Nanobody swaps against a bacterial HPr-rel-A system PqqD family protein

The binder covered a set of β-strands and a neighbouring, largely hydrophobic helical patch on its target, a bacterial HPr-rel-A system PqqD family protein. All structures and binding effects described here were predicted by computation, and none was measured.

Target sequence: MNKQLTDITVSDTGFVFNPSTGQTFLLNKTGLFLVKLLQSGVSVKKFPACLEKEYHIQQKEAREDIREFLSLMRDMGFKVEDI

Starting nanobody sequence: QVQLQESGGGLVQAGGSLRLSCAASGRTFSTFTMGWFRQAPGKEREFVTAINSDGSNINYADSVKGRFTISRDNAKNTAYLQMNSLKPEDTAVYYCAGASVDDRGPAIAEVYWGQGTQVTVSS

The two are predicted to dock like this:
């Protein structure tokens, strides 16, 4: 379980607030969906199938989108797995 | 670049009302998700409410639900916070926040902040 992600407050409008760091970000709809999966403990290995089911994205494109997103999360100081 | 400026803060008695404004300058306010946050002395900044670009998605923190209303006027590049039934615990500096993210694939953006406006609720 990523403990840093369990401390994040997430609104349905996409604002993500980290009370430990005071940083605030805005996620788009797909980004919010992935962050909620991370908070629920879903393995990043399952993310392509989740995006395909929810948004009808081809798994190859979904994998690239997920990789780029997780890289952005790391750039912003979050500790997240590689896909 | 986007600059956000809050106004409308002040001193008000408990049970009273106050309306805050957040004026945006620069491009693309109509694509922005707008929010209000607050920070009381010695406390962390906390989420109050947010509204998406066309107003179809609104969230409120439980502590303000039913008392506060967020709105926006895209023609005036302004977001508003109507605060009713104010309590001393609503005393804080209120900050306007805004950002826009693209709709292609998952994305995250850093938030623009206003300078803050003080709201003080006396008993």

Numbering is sequential along each chain, not by an antibody scheme. The binder's CDR3 loop ran along the target's Thr24 to Asn28 and reached the helices, while CDR1, CDR2 and framework residues gathered around target Phe15. Each trial altered the best design so far, called the parent. Swapped residues are always the binder's, and their contacts the target's.

Trial 1 made Pro106→His, replacing a CDR3 proline that rested against Thr30, Leu34, Asp65 and Phe69. The variant underperformed the parent in silico by a wide margin. It could not be placed reliably on the target, so a poor fit for the larger, polar ring was only a guess.

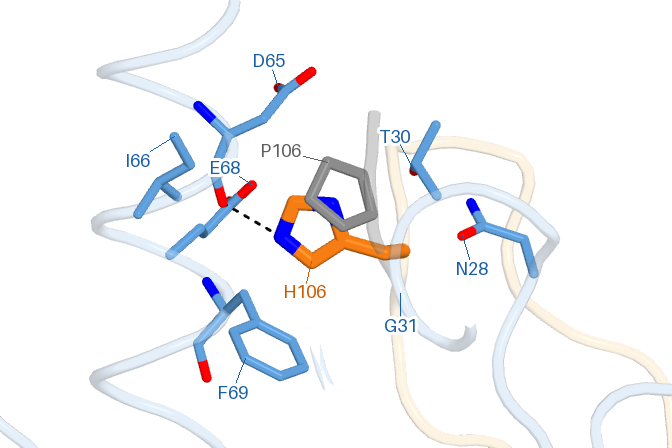
Pro106→His near target Thr30, Asp65 and Phe69, with the old side chain gray, the new one orange and target residues blue. Only one of the repeated predictions is pictured each time, with dashes for its possible hydrogen bonds; the text goes by what most predictions agree on, which may be fewer bonds.

Trial 2 made Glu110→Pro in CDR3, where the glutamate only grazed Thr24 and Phe25. This design outperformed the parent in silico and took its place. The proline lay against Phe25, and binder Val111 gained a backbone-to-backbone hydrogen bond with target Thr24. Proline restricts the backbone, and may have held the loop in a shape suited to pairing with the target strand.

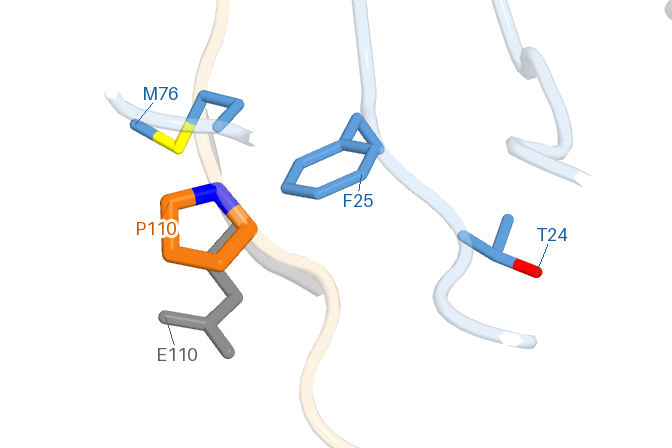
Glu110→Pro beside target Thr24, Phe25 and Met76.

Trial 3 combined Asp103→Leu + Ile108→Leu in CDR3. The aspartate had brushed Asn28, while the isoleucine sat among Phe25, Leu27, Phe69, Leu72, Met73 and Met76. In silico, the pair greatly underperformed the parent. Leu103 made a backbone hydrogen bond to Asn28 as binder Asp102 lost its own. Leu108 lost Phe69 and Met73, and the contacts gained in trial 2 disappeared. Leucine's different branching may have fitted the hydrophobic patch poorly, though neither swap was tested alone.

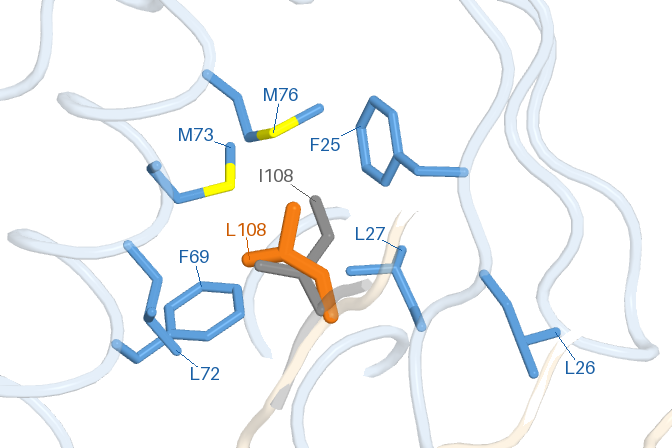
Ile108→Leu among target Phe25, Leu27, Phe69 and Leu72.

Trial 4 made Gly35→Asp at a CDR1 position in faint contact with Phe15. It underperformed heavily in silico. The aspartate pressed on Phe15, while binder Phe47 left target Ser11 and binder Pro110 left target Phe25. A carboxylate against an aromatic ring probably gave up water without finding a polar partner, and may have nudged the binder aside.

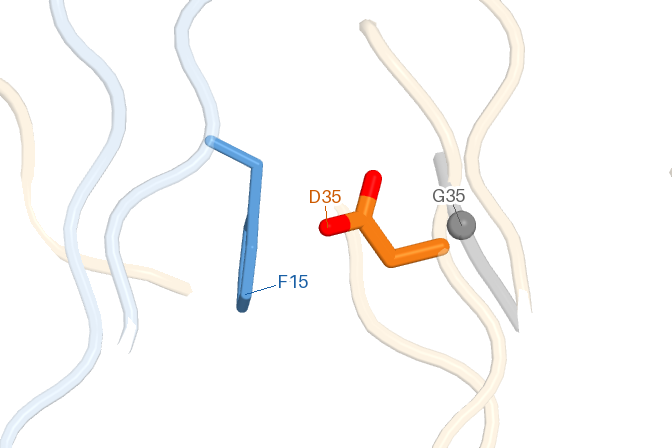
Gly35→Asp next to target Phe15.

Trial 5 put Ile108→Glu into the hydrophobic patch formed by Phe25, Leu27 and the helices. The result fell far below the parent in silico. Glutamate kept only Leu72, and the contacts gained in trial 2 were again lost. The patch evidently offered little to offset the cost of burying a charge.

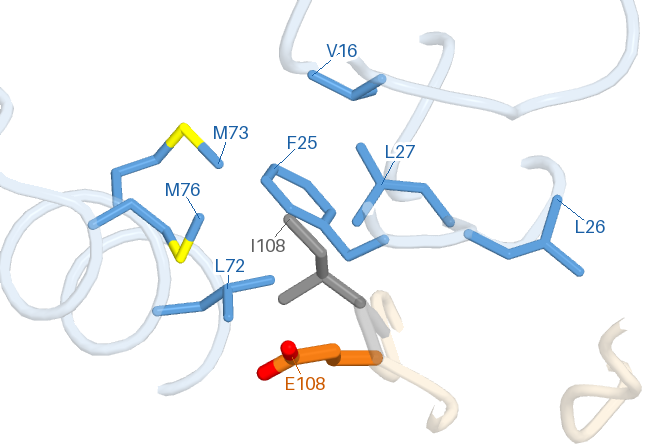
Ile108→Glu among target Phe25, Leu27, Leu72 and Met76.

Trial 6 paired Asn57→Leu + Ala107→Ser. The CDR2 asparagine had skimmed Thr13, and the CDR3 alanine hydrogen-bonded to Asn28 through its backbone. Together they outperformed the parent in silico, and both were carried forward. Leu57 settled against Thr13, while Ser107 kept the backbone bonds. Better nonpolar contact with the threonine was a plausible reason, but the credit could not be assigned to either swap.

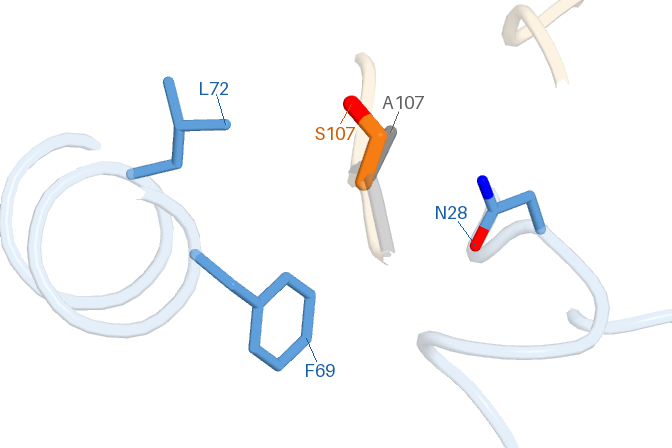
Ala107→Ser near target Asn28, Phe69 and Leu72.

Trial 7 made Ile108→Arg, removing an isoleucine whose hydrophobic contacts now also included Phe78. This variant strongly underperformed in silico. Arginine retained only Phe25, Leu72 and Met76. Binder Ser107 gained a hydrogen bond to Asn28, but binder Pro110 lost its packing and Val111 its bond to target Thr24. As with glutamate, a charged group seemed ill suited to the patch.

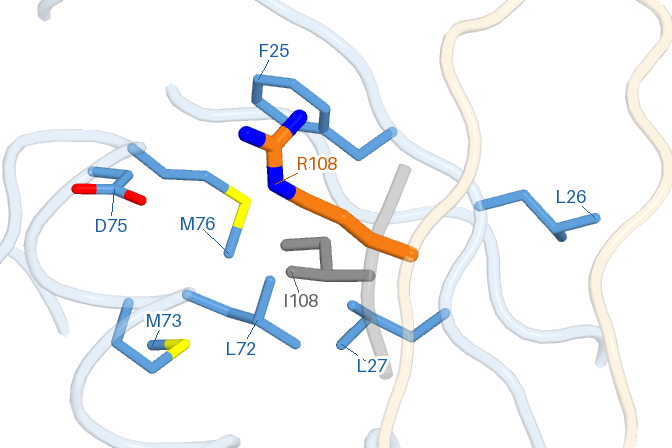
Ile108→Arg among target Phe25, Leu72 and Met76.

Trial 8 combined Ile108→Met + Pro110→Arg, changing both the isoleucine in the patch and the proline lying on Phe25 and Met76. The combination underperformed the parent in silico. Methionine kept all the isoleucine's partners except Phe78, arginine kept the proline's, and binder Ala97 gained contact with Phe15. Two flexible residues may have cost more to hold in place, though their effects could not be separated.

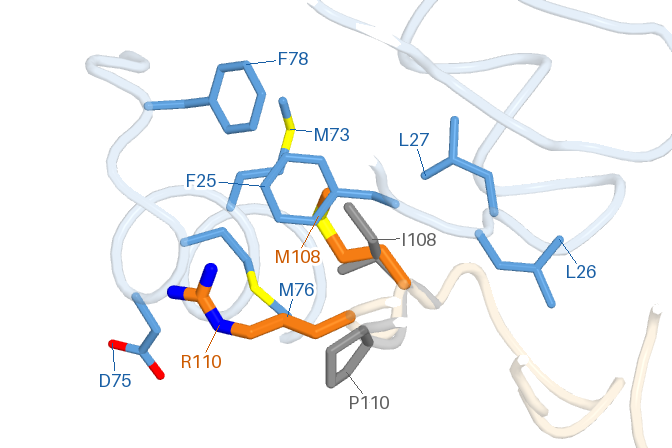
Ile108→Met + Pro110→Arg near target Phe25, Met76 and Phe78.

Trial 9 made Arg104→Tyr at a CDR3 position with no lasting target contact. It roughly matched the parent in silico and was not kept. The tyrosine only grazed Asn28 and Glu61, suggesting that this position lay at the fringe of the interface.

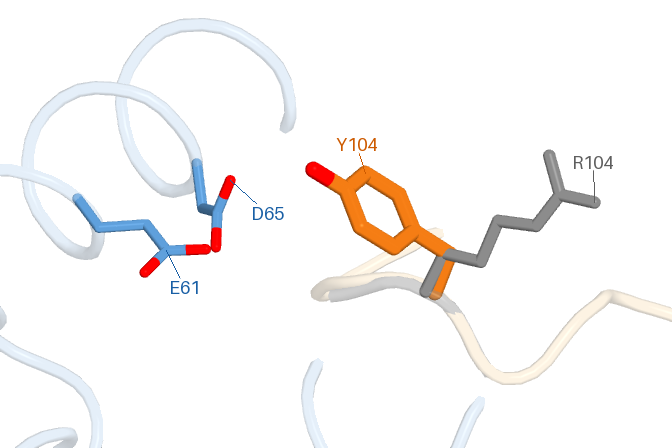
Arg104→Tyr near target Glu61 and Asp65.

Trial 10 made Ser107→Val, where the serine's backbone bonded to Asn28. The design underperformed by a large margin in silico. The backbone-to-backbone bond survived, but the other bond to Asn28 did not. Binder Ile108 also lost Met76 and Phe78, and binder Pro110 lost Phe25. Valine branches close to the backbone and may have displaced this stretch of loop.

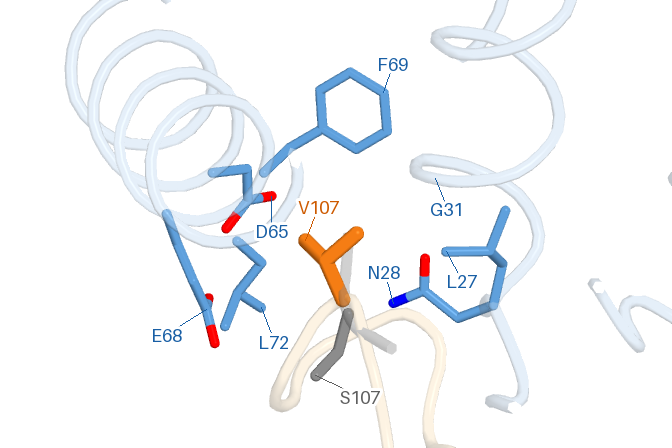
Ser107→Val near target Asn28, Phe69 and Leu72.

Trial 11 tried Ser107→Glu at the same contact with Asn28. In silico it underperformed the parent. The backbone bonds remained, so the contacts did not explain the drop, although a long, charged side chain may have been awkward so near the hydrophobic patch.

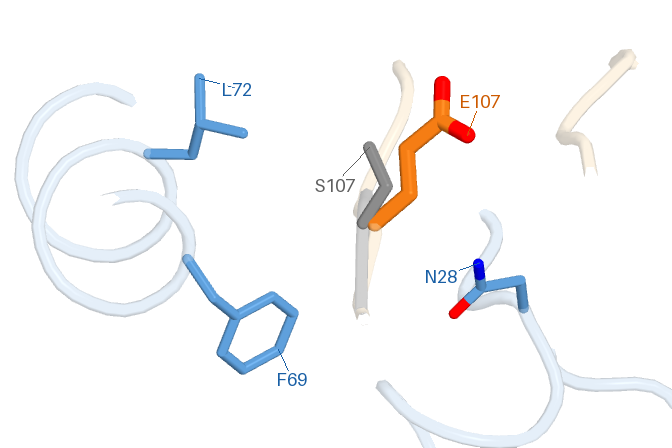
Ser107→Glu beside target Asn28, Phe69 and Leu72.

Trial 12 made Val111→Gln in CDR3. The valine had touched Phe15, Thr24 and Phe25 and paired its backbone with Thr24. The swap underperformed sharply in silico. Glutamine kept those neighbours and hydrogen-bonded to Thr24 and the backbone of Phe25, but the backbone pairing vanished. Binder Phe47 also lost Ser11, and binder Ile108 lost Phe78. The new bonds apparently could not replace a compact residue that favors strand geometry.

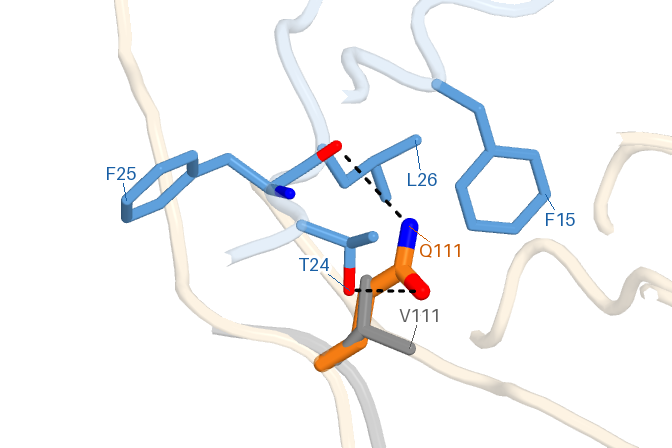
Val111→Gln against target Phe15, Thr24 and Phe25.

Trial 13 paired Gly35→Glu + Ala50→Val. The glycine had scarcely reached Phe15, while the CDR2 alanine rested on Thr13 and Phe15. This pair underperformed in silico. Glu35 met Phe15, but Val50 held no steady contact, and binder Thr33 and Phe47 lost their packing. Added bulk probably shifted the binder, and new salt bridges from its Arg104 to target Asp65 and Glu68 did not make up the loss.

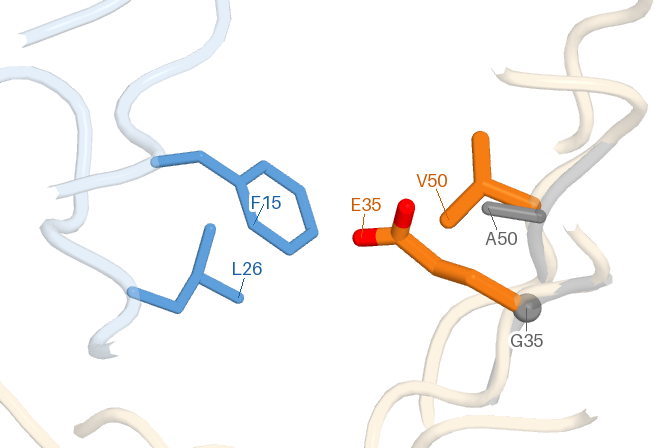
Gly35→Glu + Ala50→Val near target Phe15 and Leu26, with the old binder laid onto the new pose.

Trial 14 made Gly35→Glu alone, at the same light contact with Phe15. It underperformed the parent in silico. Glutamate again lay on Phe15, while binder Thr33, Phe47 and Ala50 lost Phe15, Ser11 and Thr13, respectively. Both acids tried here seemed to disturb the surrounding packing, whether through size or charge.

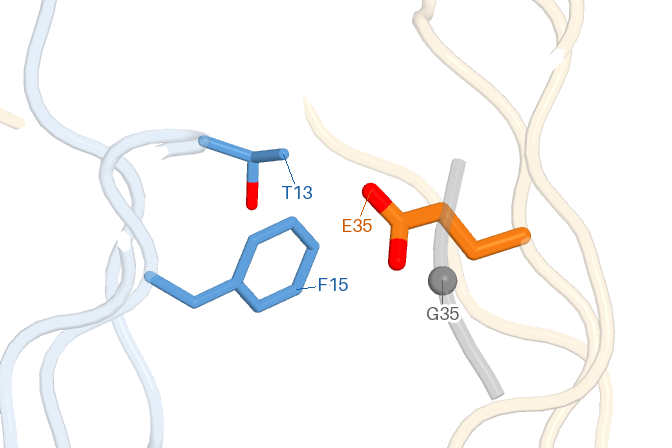
Gly35→Glu near target Thr13 and Phe15.

Trial 15 made Pro106→Trp at the contact with Thr30, Leu34, Asp65 and Phe69. The variant greatly underperformed in silico. Tryptophan lost Leu34 but reached Glu68 and Leu72, hydrogen-bonding to Glu68 and the backbone of Asp65, and the framework gained contacts with target Phe17 and Pro19. However, binder Ile108 lost Met73 and Phe78, and binder Pro110 lost Phe25. The big ring may have levered the loop away from the patch, a size problem that would also fit the histidine result.

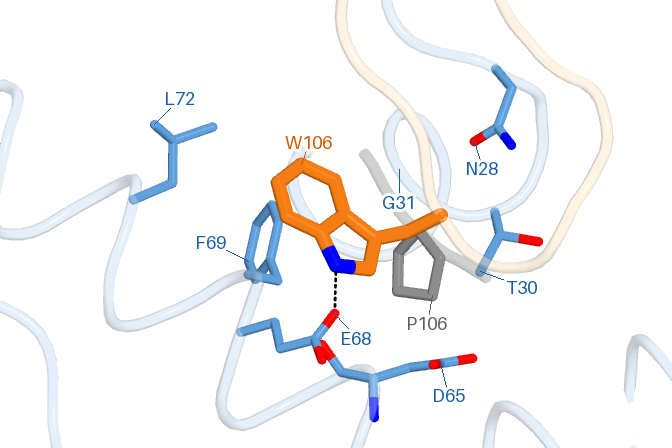
Pro106→Trp among target Thr30, Asp65, Glu68 and Phe69.

Trial 16 made Pro110→Tyr, where the proline lay on Phe25 and Met76. In silico, it underperformed severely. No reliable pose emerged, leaving added bulk and lost backbone restraint as possible reasons only.

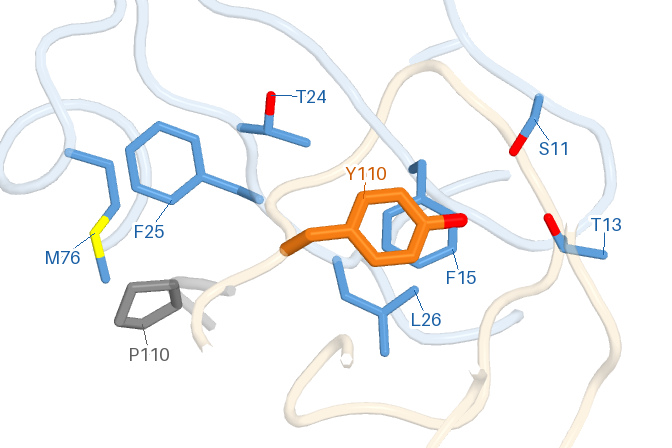
Pro110→Tyr near target Phe25 and Met76, with the variant laid onto the earlier design's pose.

Trial 17 tried Pro110→Leu at the same contact with Phe25 and Met76. The design underperformed the parent in silico. Leucine kept both partners and added Gln23, but binder Ile108 lost Met73 and Phe78. This suggested that proline's shape and stiffness mattered beyond its nonpolar surface.

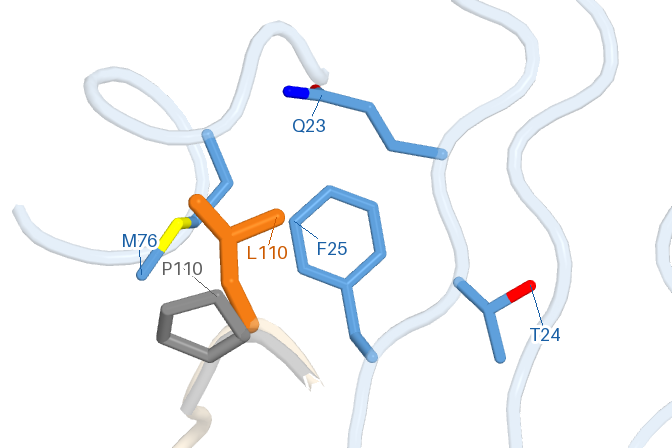
Pro110→Leu beside target Gln23, Phe25 and Met76.

Trial 18 made Asp102→Pro in CDR3, where the aspartate's backbone hydrogen-bonded to Asn28. The variant outperformed the parent in silico and was kept. Proline preserved that bond and added no contact, while binder Ile108 lost Met76. The contacts did not account for the gain, which may have come from a stiffer loop or the removal of a charge.

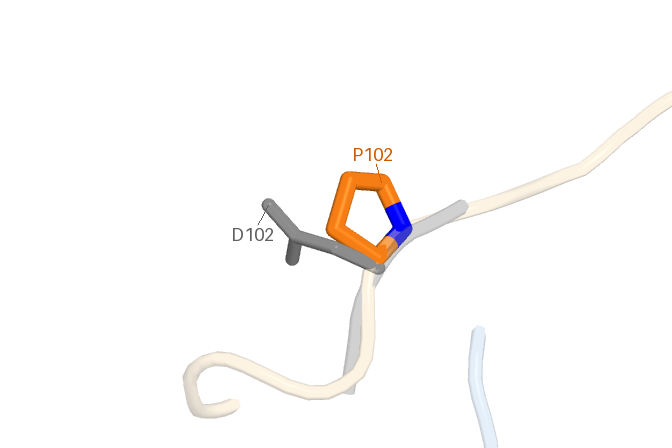
Asp102→Pro, with no target residue close enough to be drawn.

The best design carried Asn57→Leu + Asp102→Pro + Ala107→Ser + Glu110→Pro. It far outperformed the starting nanobody in silico, and its interface was predicted with confidence.

Final sequence: QVQLQESGGGLVQAGGSLRLSCAASGRTFSTFTMGWFRQAPGKEREFVTAINSDGSLINYADSVKGRFTISRDNAKNTAYLQMNSLKPEDTAVYYCAGASVPDRGPSIAPVYWGQGTQVTVSS

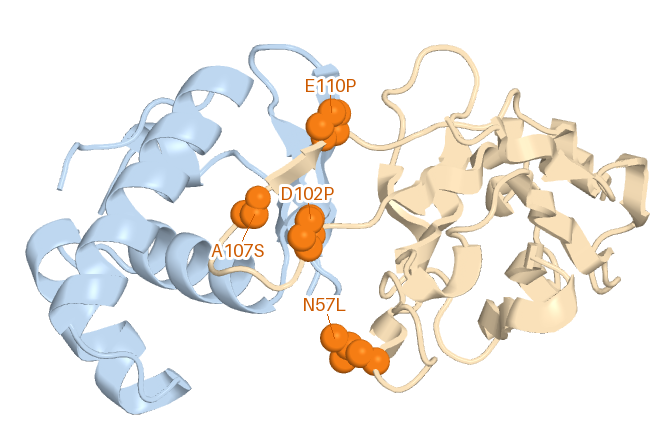
The whole final complex, with the target pale blue, the binder pale orange and side chains that differ from the start as orange spheres.

The predictions favored a binder whose CDR3 backbone paired with target Thr24, Leu26 and Asn28, through binder positions 111, 109 and 107, and set Ile108 into the hydrophobic patch between strand and helices. Around that anchor they favored compact binder residues: proline at 106, serine or alanine at 107 and valine at 111, with prolines at 102 and 110 that probably steadied the loop. Near target Phe15, the best design kept its small Gly35 and Ala50, and its Leu57 covered target Thr13, although the swaps at 50 and 57 were never tested alone. The predictions disfavored charge at 108, acids at 35, large rings at 106 or 110, valine or glutamate at 107, and extra contacts gained at the expense of backbone pairing.